# Nanobody design against a cystatin-B-like protein

The target is cystatin-B-like isoform X1 from *Mobula hypostoma*.

Target sequence: MEGQTGTEQIVGGLSSPKKANGDIQAIVELMSSACSVKPAVEKDMDMKLKEYDAKLYCTQVVAGTMYYIKIHIGPGDECIHVKIFIPLPNLGQDTCFGGTQKHKKLSDPIIGF

Starting nanobody, numbered sequentially along the chain: QVQLQESGGGLVQAGGSLRLSCAASGSISRILMMGWYRQAPGKEREFVAGINSDGDTNYADSVKGRFTISRDNDTVYLQMNSLKPEDTAVYYCAAQVLILRRTNSVSDYWGQGTQVTVSS

Predicted structure:
Amino acid sequence: MEGQTGTEQIVGGLSSPKKANGDIQAIVELMSSACSVKPAVEKDMDMKLKEYDAKLYCTQVVAGTMYYIKIHIGPGDECIHVKIFIPLPNLGQDTCFGGTQKHKKLSDPIIGF
Amino acid sequence: QVQLQESGGGLVQAGGSLRLSCAASGSISRILMMGWYRQAPGKEREFVAGINSDGDTNYADSVKGRFTISRDNDTVYLQMNSLKPEDTAVYYCAAQVLILRRTNSVSDYWGQGTQVTVSS
């Protein structure tokens, strides 16, 4: 059990959903030698994504931060949920794309996967 | 580039307190996380405490209840209370920075370290 700041219980649980901001949009657009998020999402979906706007996200505290991000891809309210791990700074660990859940509505809850 | 400057280290008796500070500077300031690591002689560098841009904190089990991390803009602080000789180490500030250039990436930056010595 961890003593927390008074926001969310962290260990083992997802945070409450938060509105995506410019930092979250930049995370879903990561393009490095270790992690190219949008191309990996497009490969999982077997299609190119024209609309790709992060809307909501949850976090999970592990040895870093696991981000679960709702991305609006259109048309209408069609979304996907994407999992991205950003490890704590240390030698030899890299950001990892962790998968995509397809066929989500804007209103669907973000659930860990 | 981002530069990290630690301050506040020193010699303190067991049971005492120290407050470390780390100021980040540079032309790019999308900091996802700032935190503290430590390395004692002959040991691997270990995570101590971190705070992300949402204000969520994370602590190593060995320091929970004794250390408090906080952040004010691009400066992070570590309040270290009830210090033990086992806390003796070089303390390093770290920042995880989101770099927005032609492509987006995450880069880690480290300070030079500040010595904390806890005597009996």
């Amino acid at each position: 059990m961890e003593g927390q700041t008074g926001t969310e219980q962290i260990v083992g649980g997802l945070s409450s959903p938060k509105k995506a901001n410019g930092d979250i949009q930049a995370i879903v657009e990561l393009m490095s030698s270790a992690c190219s998020v949008k191309p990996a999402v497009e490969k999982d979906m077997d299609m190119k994504l024209k609309e790709y706007d992060a809307k909501l996200y949850c976090t999970q505290v592990v040895a870093g931060t696991m981000y679960y991000i709702k991305i609006h891809i259109g048309p209408g309210d069609e979304c996907i949920h994407v999992k991205i791990f950003i490890p704590l700074p240390n030698l030899g660990q890299d950001t990892c794309f962790g998968g995509t859940q397809k066929h989500k509505k804007l209103s669907d809850p973000i659930i860990g996967f | 580039q981002v530069q990290l400057q630690e301050s506040g280290g020193g010699l303190v008796q067991a049971g005492g307190s120290l407050r470390l500070s780390c100021a980040a500077s540079g032309s790019i300031s999308r900091i996802l996380m700032m935190g503290w690591y430590r390395q004692a002689p002959g040991k691997e560098r270990e995570f101590v405490a971190g705070i992300n841009s949402d204000g969520d904190t994370n602590y190593a089990d060995s320091v929970k209840g004794r250390f408090t991390i906080s952040r004010d803009n691009d400066t992070v602080y570590l309040q270290m209370n009830s210090l033990k000789p086992e806390d003796t180490a070089v303390y390093y500030c770290a920042a995880q920075v989101l770099i927005l250039r032609r492509t987006n990436s995450v880069s880690d930056y480290w300070g030079q370290g500040t010595q904390v010595t806890v005597s009996s």

All structures and binding outcomes here are computed predictions, and none has been measured in an experiment.

## Candidate 1: N58Y

The binder's N58, in CDR2, packs against V61 on a target strand. Following N58Y, the complex shows improved predicted binding, and this becomes the working design.

Tyrosine keeps the V61 contact, extends to the target's G64 and hydrogen-bonds to T65. Its ring probably covers surface that asparagine cannot reach, while still offering a polar tip.

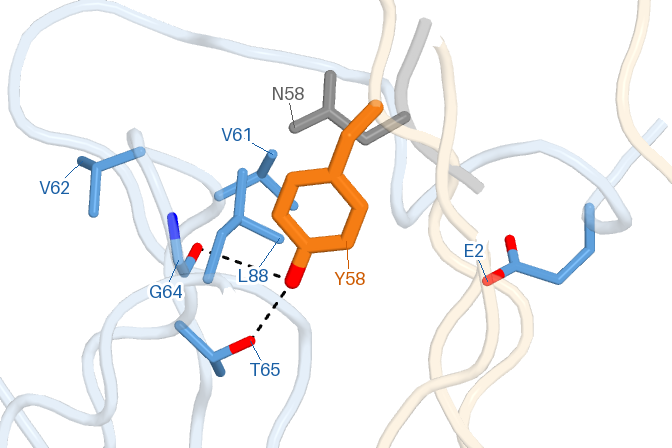
N58Y near the target's V61, G64 and T65, with the old side chain gray, the new one orange and target residues blue. Throughout, dashed lines are the polar contacts of just the one model drawn; only those that persist from model to model count as bonds in the text.

## Candidate 2: R30K and N52G

In CDR1, R30 forms a salt bridge with D23 on the target helix; in CDR2, N52 grazes the target's T65. The predicted result is a large regression from the working design.

Lysine preserves the bridge, but glycine makes no steady contact, and the binder's D54 loses its hydrogen bond to the target's Y57. Glycine may loosen CDR2, although either mutation could be responsible.

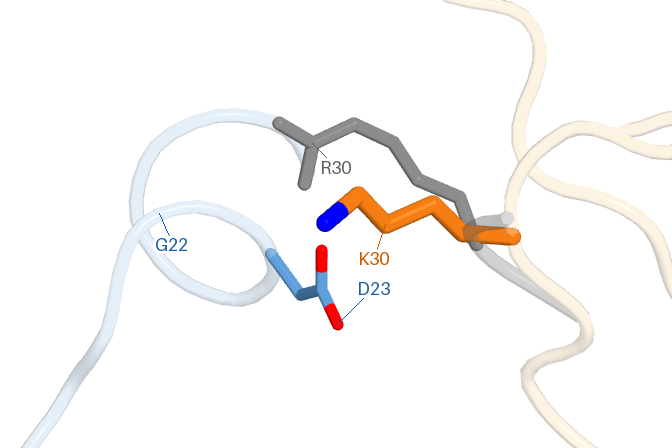
R30K beside the target's G22 and D23.

## Candidate 3: D56G and S105G

D56 in CDR2 rests against the target's V61, and S105 in CDR3 brushes its L30. All told, this variant is predicted to bind more weakly.

G56 loses steady contact, while G105 remains marginal. Lost packing and greater loop flexibility are both plausible costs.

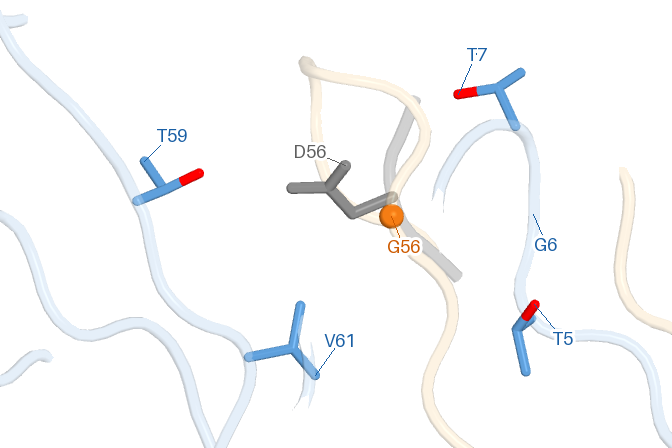
D56G with the target's T59 and V61.

## Candidate 4: N52Q and S105A

The binder's N52 and S105 only skim the target, at T65 and L30 respectively. With these mutations, the complex shows impaired predicted binding.

The longer Q52 packs on T65 and hydrogen-bonds to it, and A105 changes little. Elsewhere, the binder's M33 loses contact with the target's L88, so the new bond may come at the expense of neighboring fit.

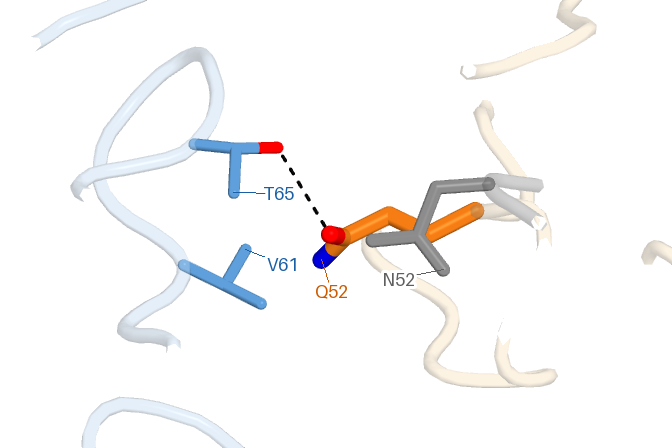
N52Q near the target's V61 and T65.

## Candidate 5: R30V and Y58N

The binder's R30 pairs with the target's D23, while Y58 engages V61, G64 and T65. The prediction is a step back from the working design.

Valine touches D23 but cannot form a salt bridge. N58 keeps V61 and bonds to the target's V62 backbone, but gives up G64 and T65. Undoing the earlier tyrosine gain could by itself explain the decline.

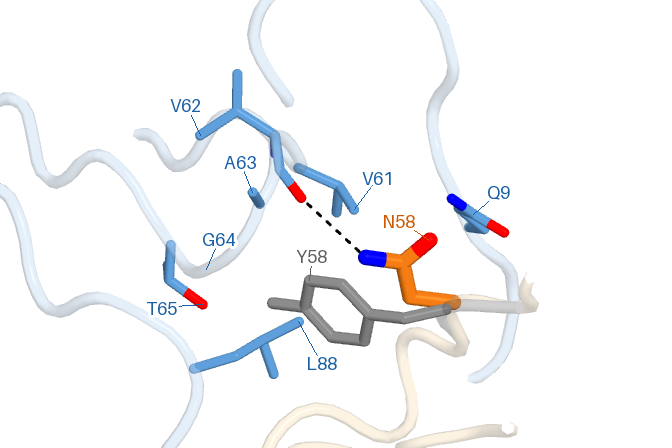
Y58N beside the target's V61, V62, G64 and T65.

## Candidate 6: Q96D and L100K

Both positions lie in CDR3: Q96 hydrogen-bonds to the backbone of the target's P87, and L100 barely reaches A26. Overall, the variant is expected to bind much more weakly.

K100 gains a salt bridge to the target's D23, but D96 loses the backbone bond and packs on P89. Aspartate lacks glutamine's hydrogen-bond donor and puts charge against a nonpolar patch, which may outweigh the new bridge.

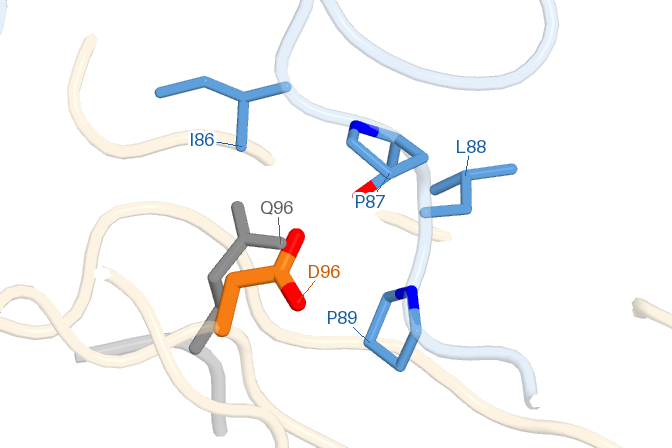
Q96D with the target's I86, P87, L88 and P89.

## Candidate 7: L98D and S105P

In CDR3, L98 lies against D23, A26 and I27 of the target helix, while S105 grazes L30. Following these mutations, predicted binding is severely impaired.

No reliable bound arrangement emerges, so new contacts cannot be assigned. Aspartate could be repelled by the target's D23 and suit the nonpolar surface poorly; proline could distort CDR3.

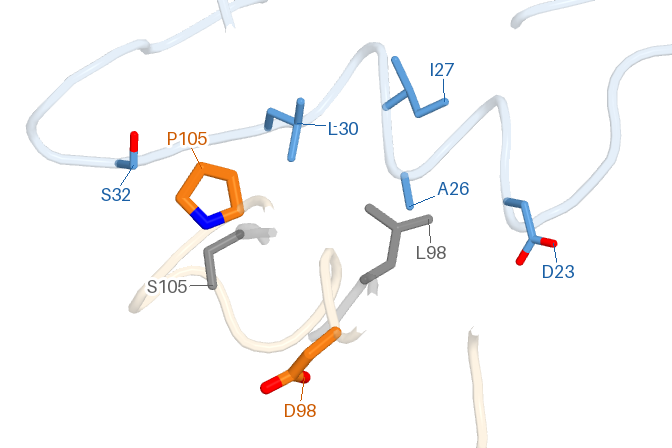
L98D and S105P with the target's D23, A26, I27 and L30.

## Candidate 8: Y58D and D108Q

The binder's Y58 spans the target's V61, G64 and T65, and D108 in CDR3 packs on P89. The computed outcome is a regression from the working design.

Q108 retains P89. D58 keeps V61 and bonds to the target's A63 backbone, but loses G64 and T65. Again, a backbone bond seems a poor substitute for the ring.

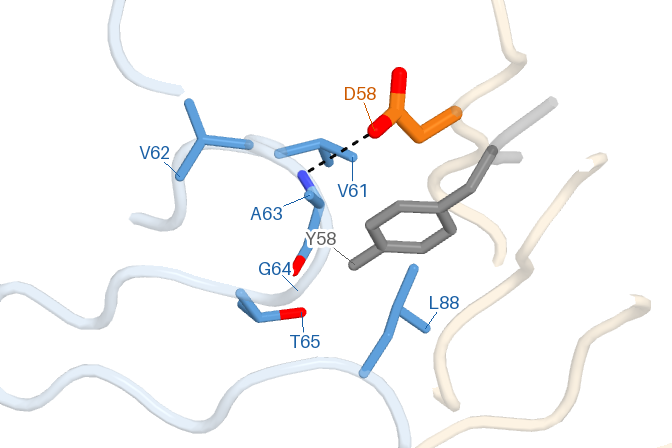
Y58D near the target's V61, A63, G64 and T65.

## Candidate 9: Y58N and T103I

Here Y58 gives way to asparagine alongside a change at T103, a CDR3 residue that packs on the target's M31 and hydrogen-bonds to its backbone. Taken together, the mutations weaken predicted binding.

Isoleucine preserves the packing but has no hydroxyl for the bond. Since N58 also forfeits the target's G64 and T65, the value of that hydroxyl remains uncertain.

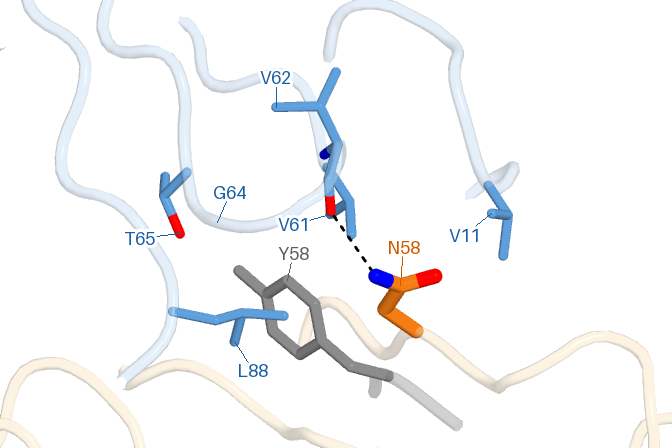
Y58N with the target's V61, V62, G64 and T65.

## Candidate 10: L32I and N104S

L32 in CDR1 packs on the target's I27. N104 in CDR3 touches A26, E29 and L30, and hydrogen-bonds to the backbones of A26 and M31. After these mutations, the complex shows poorer predicted binding.

I32 shifts to the target's D23 and I86, while the short S104 retains only L30 and the backbone bond to M31. Both changes reduce contact with the helix, a likely cause of the decline.

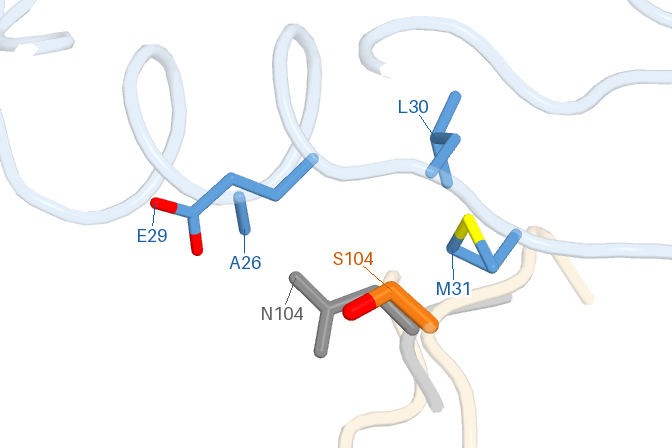
N104S beside the target's A26, E29, L30 and M31.

## Candidate 11: G55D and L100Y

G55 in CDR2 has no steady target contact, and L100 just reaches the target's A26. The pair is predicted to fall behind the working design.

Y100 packs on A26 and hydrogen-bonds to the target's D23, while D55 stays unengaged. The binder's N104 loses contact with the target's E29, but the contacts do not clearly explain the result.

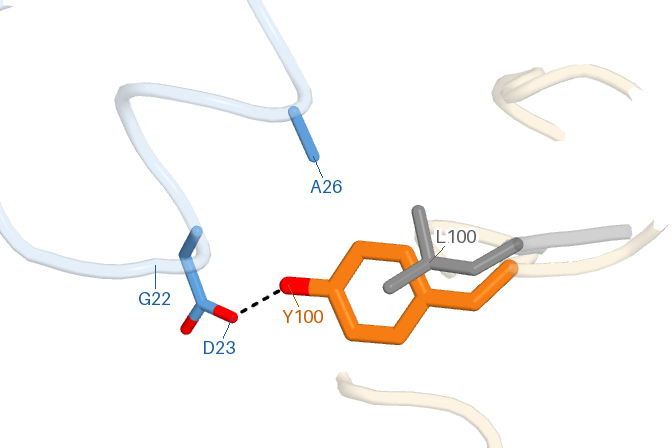
L100Y near the target's G22, D23 and A26.

## Candidate 12: L32Y

The binder's L32 sits against I27 on the target helix. All told, the L32Y variant is predicted to bind far more weakly.

Tyrosine leaves I27 to pack on and hydrogen-bond to Y67 on a target strand, and the binder's L98 loses the target's A26. This single mutation suggests that leucine's fit against the helix matters more than an added bond. The earlier isoleucine also abandons I27, so shape appears important as well as size.

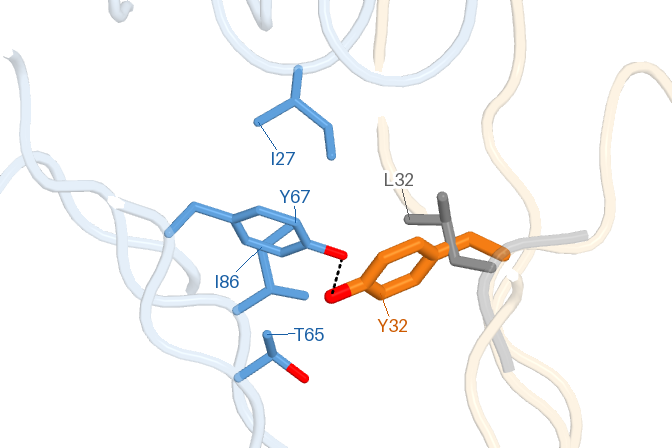
L32Y among the target's I27, T65, Y67 and I86.

## Candidate 13: Y58N and D108I

The binder's Y58 covers the target's V61, G64 and T65, while D108 contacts P89. Following the two mutations, modelled binding drops sharply.

N58 holds only V61, and I108 still packs on P89. The drop exceeds those of the other Y58N candidates, hinting that isoleucine suits position 108 poorly, although no candidate tests it alone.

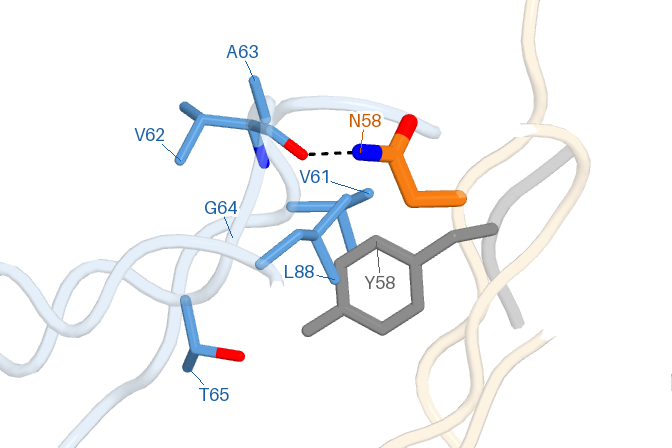
Y58N alongside the target's V61, G64, T65 and L88.

## Candidate 14: N104M and S105R

The binder's N104 lines the target's A26, E29 and L30, bonding to the A26 and M31 backbones; S105 skims L30. The prediction is essentially no change, and the working design stays.

Methionine loses the A26 bond but keeps all three packing contacts and the backbone bond to M31. R105 only brushes the target's L30, M31 and S32. Set beside N104S, this suggests that coverage matters more than the side-chain bond, though arginine might be compensating.

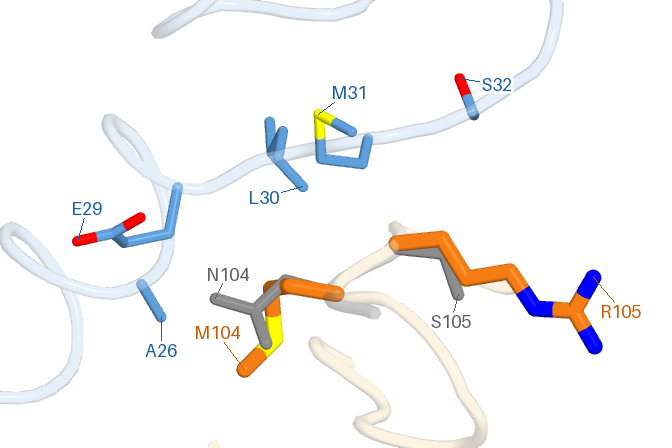
N104M and S105R with the target's A26, E29, L30, M31 and S32.

## Candidate 15: G55E and T57L

Neither G55 nor T57, both in the binder's CDR2, contacts the target steadily. Together, the mutations strengthen predicted binding, and both enter the working design.

E55 remains unengaged, and L57 barely touches the target's V61. Their neighbors N52 and D56, however, gain hydrogen bonds to the target's T65 and T59 respectively. The benefit may come indirectly from a better-seated loop, and neither mutation can be credited alone.

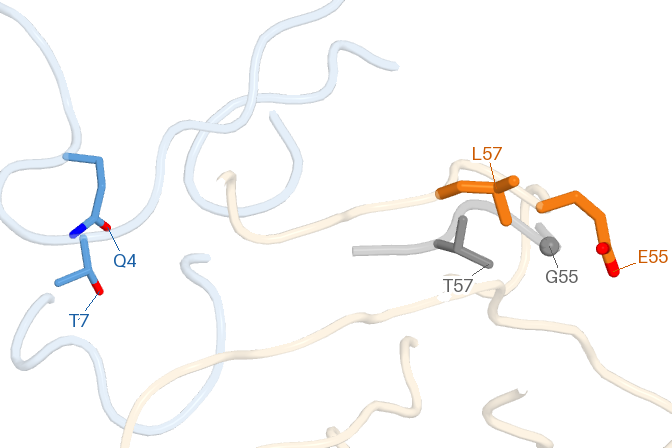
T57L and G55E with the target's Q4 and T7.

## Candidate 16: Y58S

The binder's Y58 now packs on the target's V61 and G64 and hydrogen-bonds to both T65 and the G64 backbone. Following Y58S, the complex shows impaired predicted binding.

Serine barely reaches V61 and makes neither bond. A hydroxyl is apparently insufficient without the ring that positions it and supplies packing.

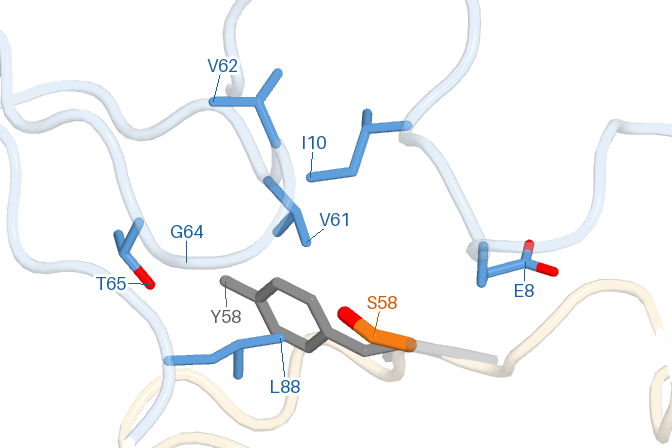
Y58S near the target's V61, G64 and T65.

## Candidate 17: I28T and M33F

In CDR1, I28 has no steady target contact, while M33 packs on L88 in a target loop. The predicted result is an improvement on the working design, and both mutations are kept.

F33 covers the target's L88 and P89, and the binder's A94 and L100 gain packing on P89 and A26 respectively. A flat aromatic ring plausibly suits the leucine–proline surface. T28 makes no steady contact, but an indirect contribution cannot be excluded.

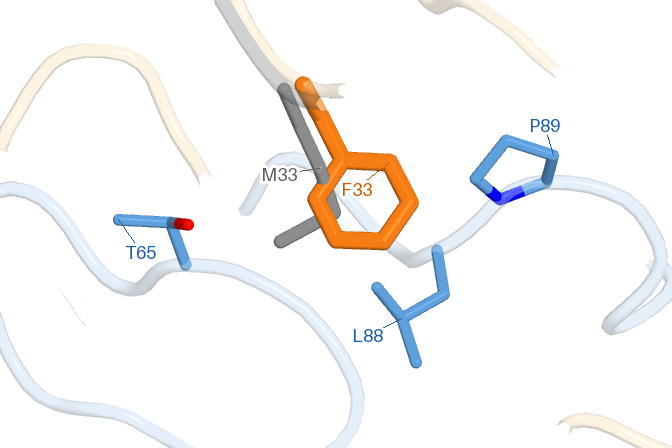
M33F beside the target's T65, L88 and P89.

## Candidate 18: R30L and D54T

The binder's R30 forms a salt bridge with the target's D23. D54 in CDR2 forms another with K18, and also packs on and hydrogen-bonds to the target's Y57. Overall, this variant is expected to bind much more weakly.

L30 merely packs on D23. T54 keeps the Y57 packing and makes a backbone hydrogen bond with K18, but both bridges and the Y57 bond disappear. Losing these charge pairs probably drives the decline, though their shares are unknown.

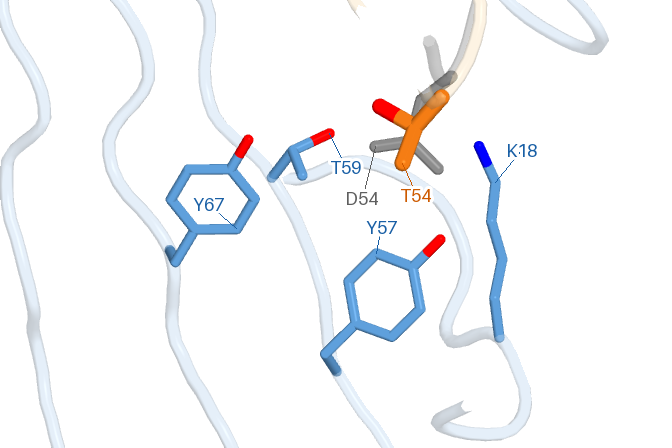
D54T with the target's K18, Y57, T59 and Y67.

## Candidate 19: N52D

The binder's N52 hydrogen-bonds to the target's T65. Following N52D, predicted binding is greatly impaired.

Aspartate barely touches T65. The binder's D56 leaves the target's T59 and V61 for K18, and Y58 loses its bond to the target's G64 backbone. Removing the amide donor and adding charge near the binder's acidic D54, E55 and D56 may rearrange CDR2.

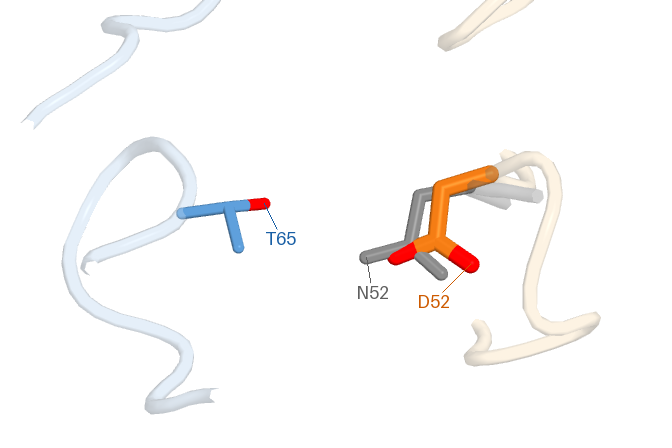
N52D next to the target's T65.

## What the target wants from a binder

The best design is candidate 17, carrying I28T, M33F, G55E, T57L and N58Y. Its interface is modelled with confidence, and it is predicted to bind far better than the starting nanobody.

Final sequence: QVQLQESGGGLVQAGGSLRLSCAASGSTSRILFMGWYRQAPGKEREFVAGINSDEDLYYADSVKGRFTISRDNDTVYLQMNSLKPEDTAVYYCAAQVLILRRTNSVSDYWGQGTQVTVSS

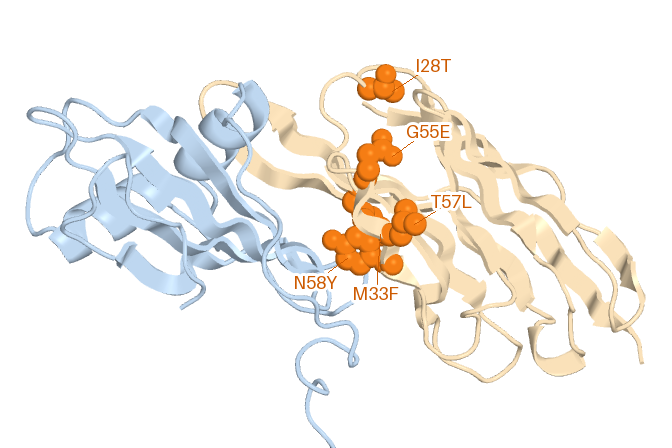
The final complex, with the target pale blue, the binder pale orange and side chains that differ from the start as orange spheres.

Along the target's strands, the predictions favor tyrosine at binder position 58, covering V61 and G64 and bonding to T65. They also favor the neutral amide of N52, within a CDR2 carrying E55 and L57.

At the target's L88 and P89, they favor nonpolar packing from the binder's F33, supported by framework aromatics Y37, F47 and W110, with Q96 bonding to the target's P87 backbone. Along the helix, they favor leucines at binder positions 32 and 98, and a side chain at 104 long enough to span the target's A26, E29 and L30. The binder's R30 and D54 supply complementary charges for the target's D23 and K18. Much of this evidence comes from paired mutations and is less certain than that for positions 32, 52 and 58.

The predictions disfavor small residues at binder position 58, tyrosine at 32 and aspartate at 52. More tentatively, they disfavor acids at 96 and 98, glycine at 52 and 56, and proline at 105. Above all, they favor preserving existing fit, since a new hydrogen bond or salt bridge often accompanies weaker predicted binding when established contacts are lost.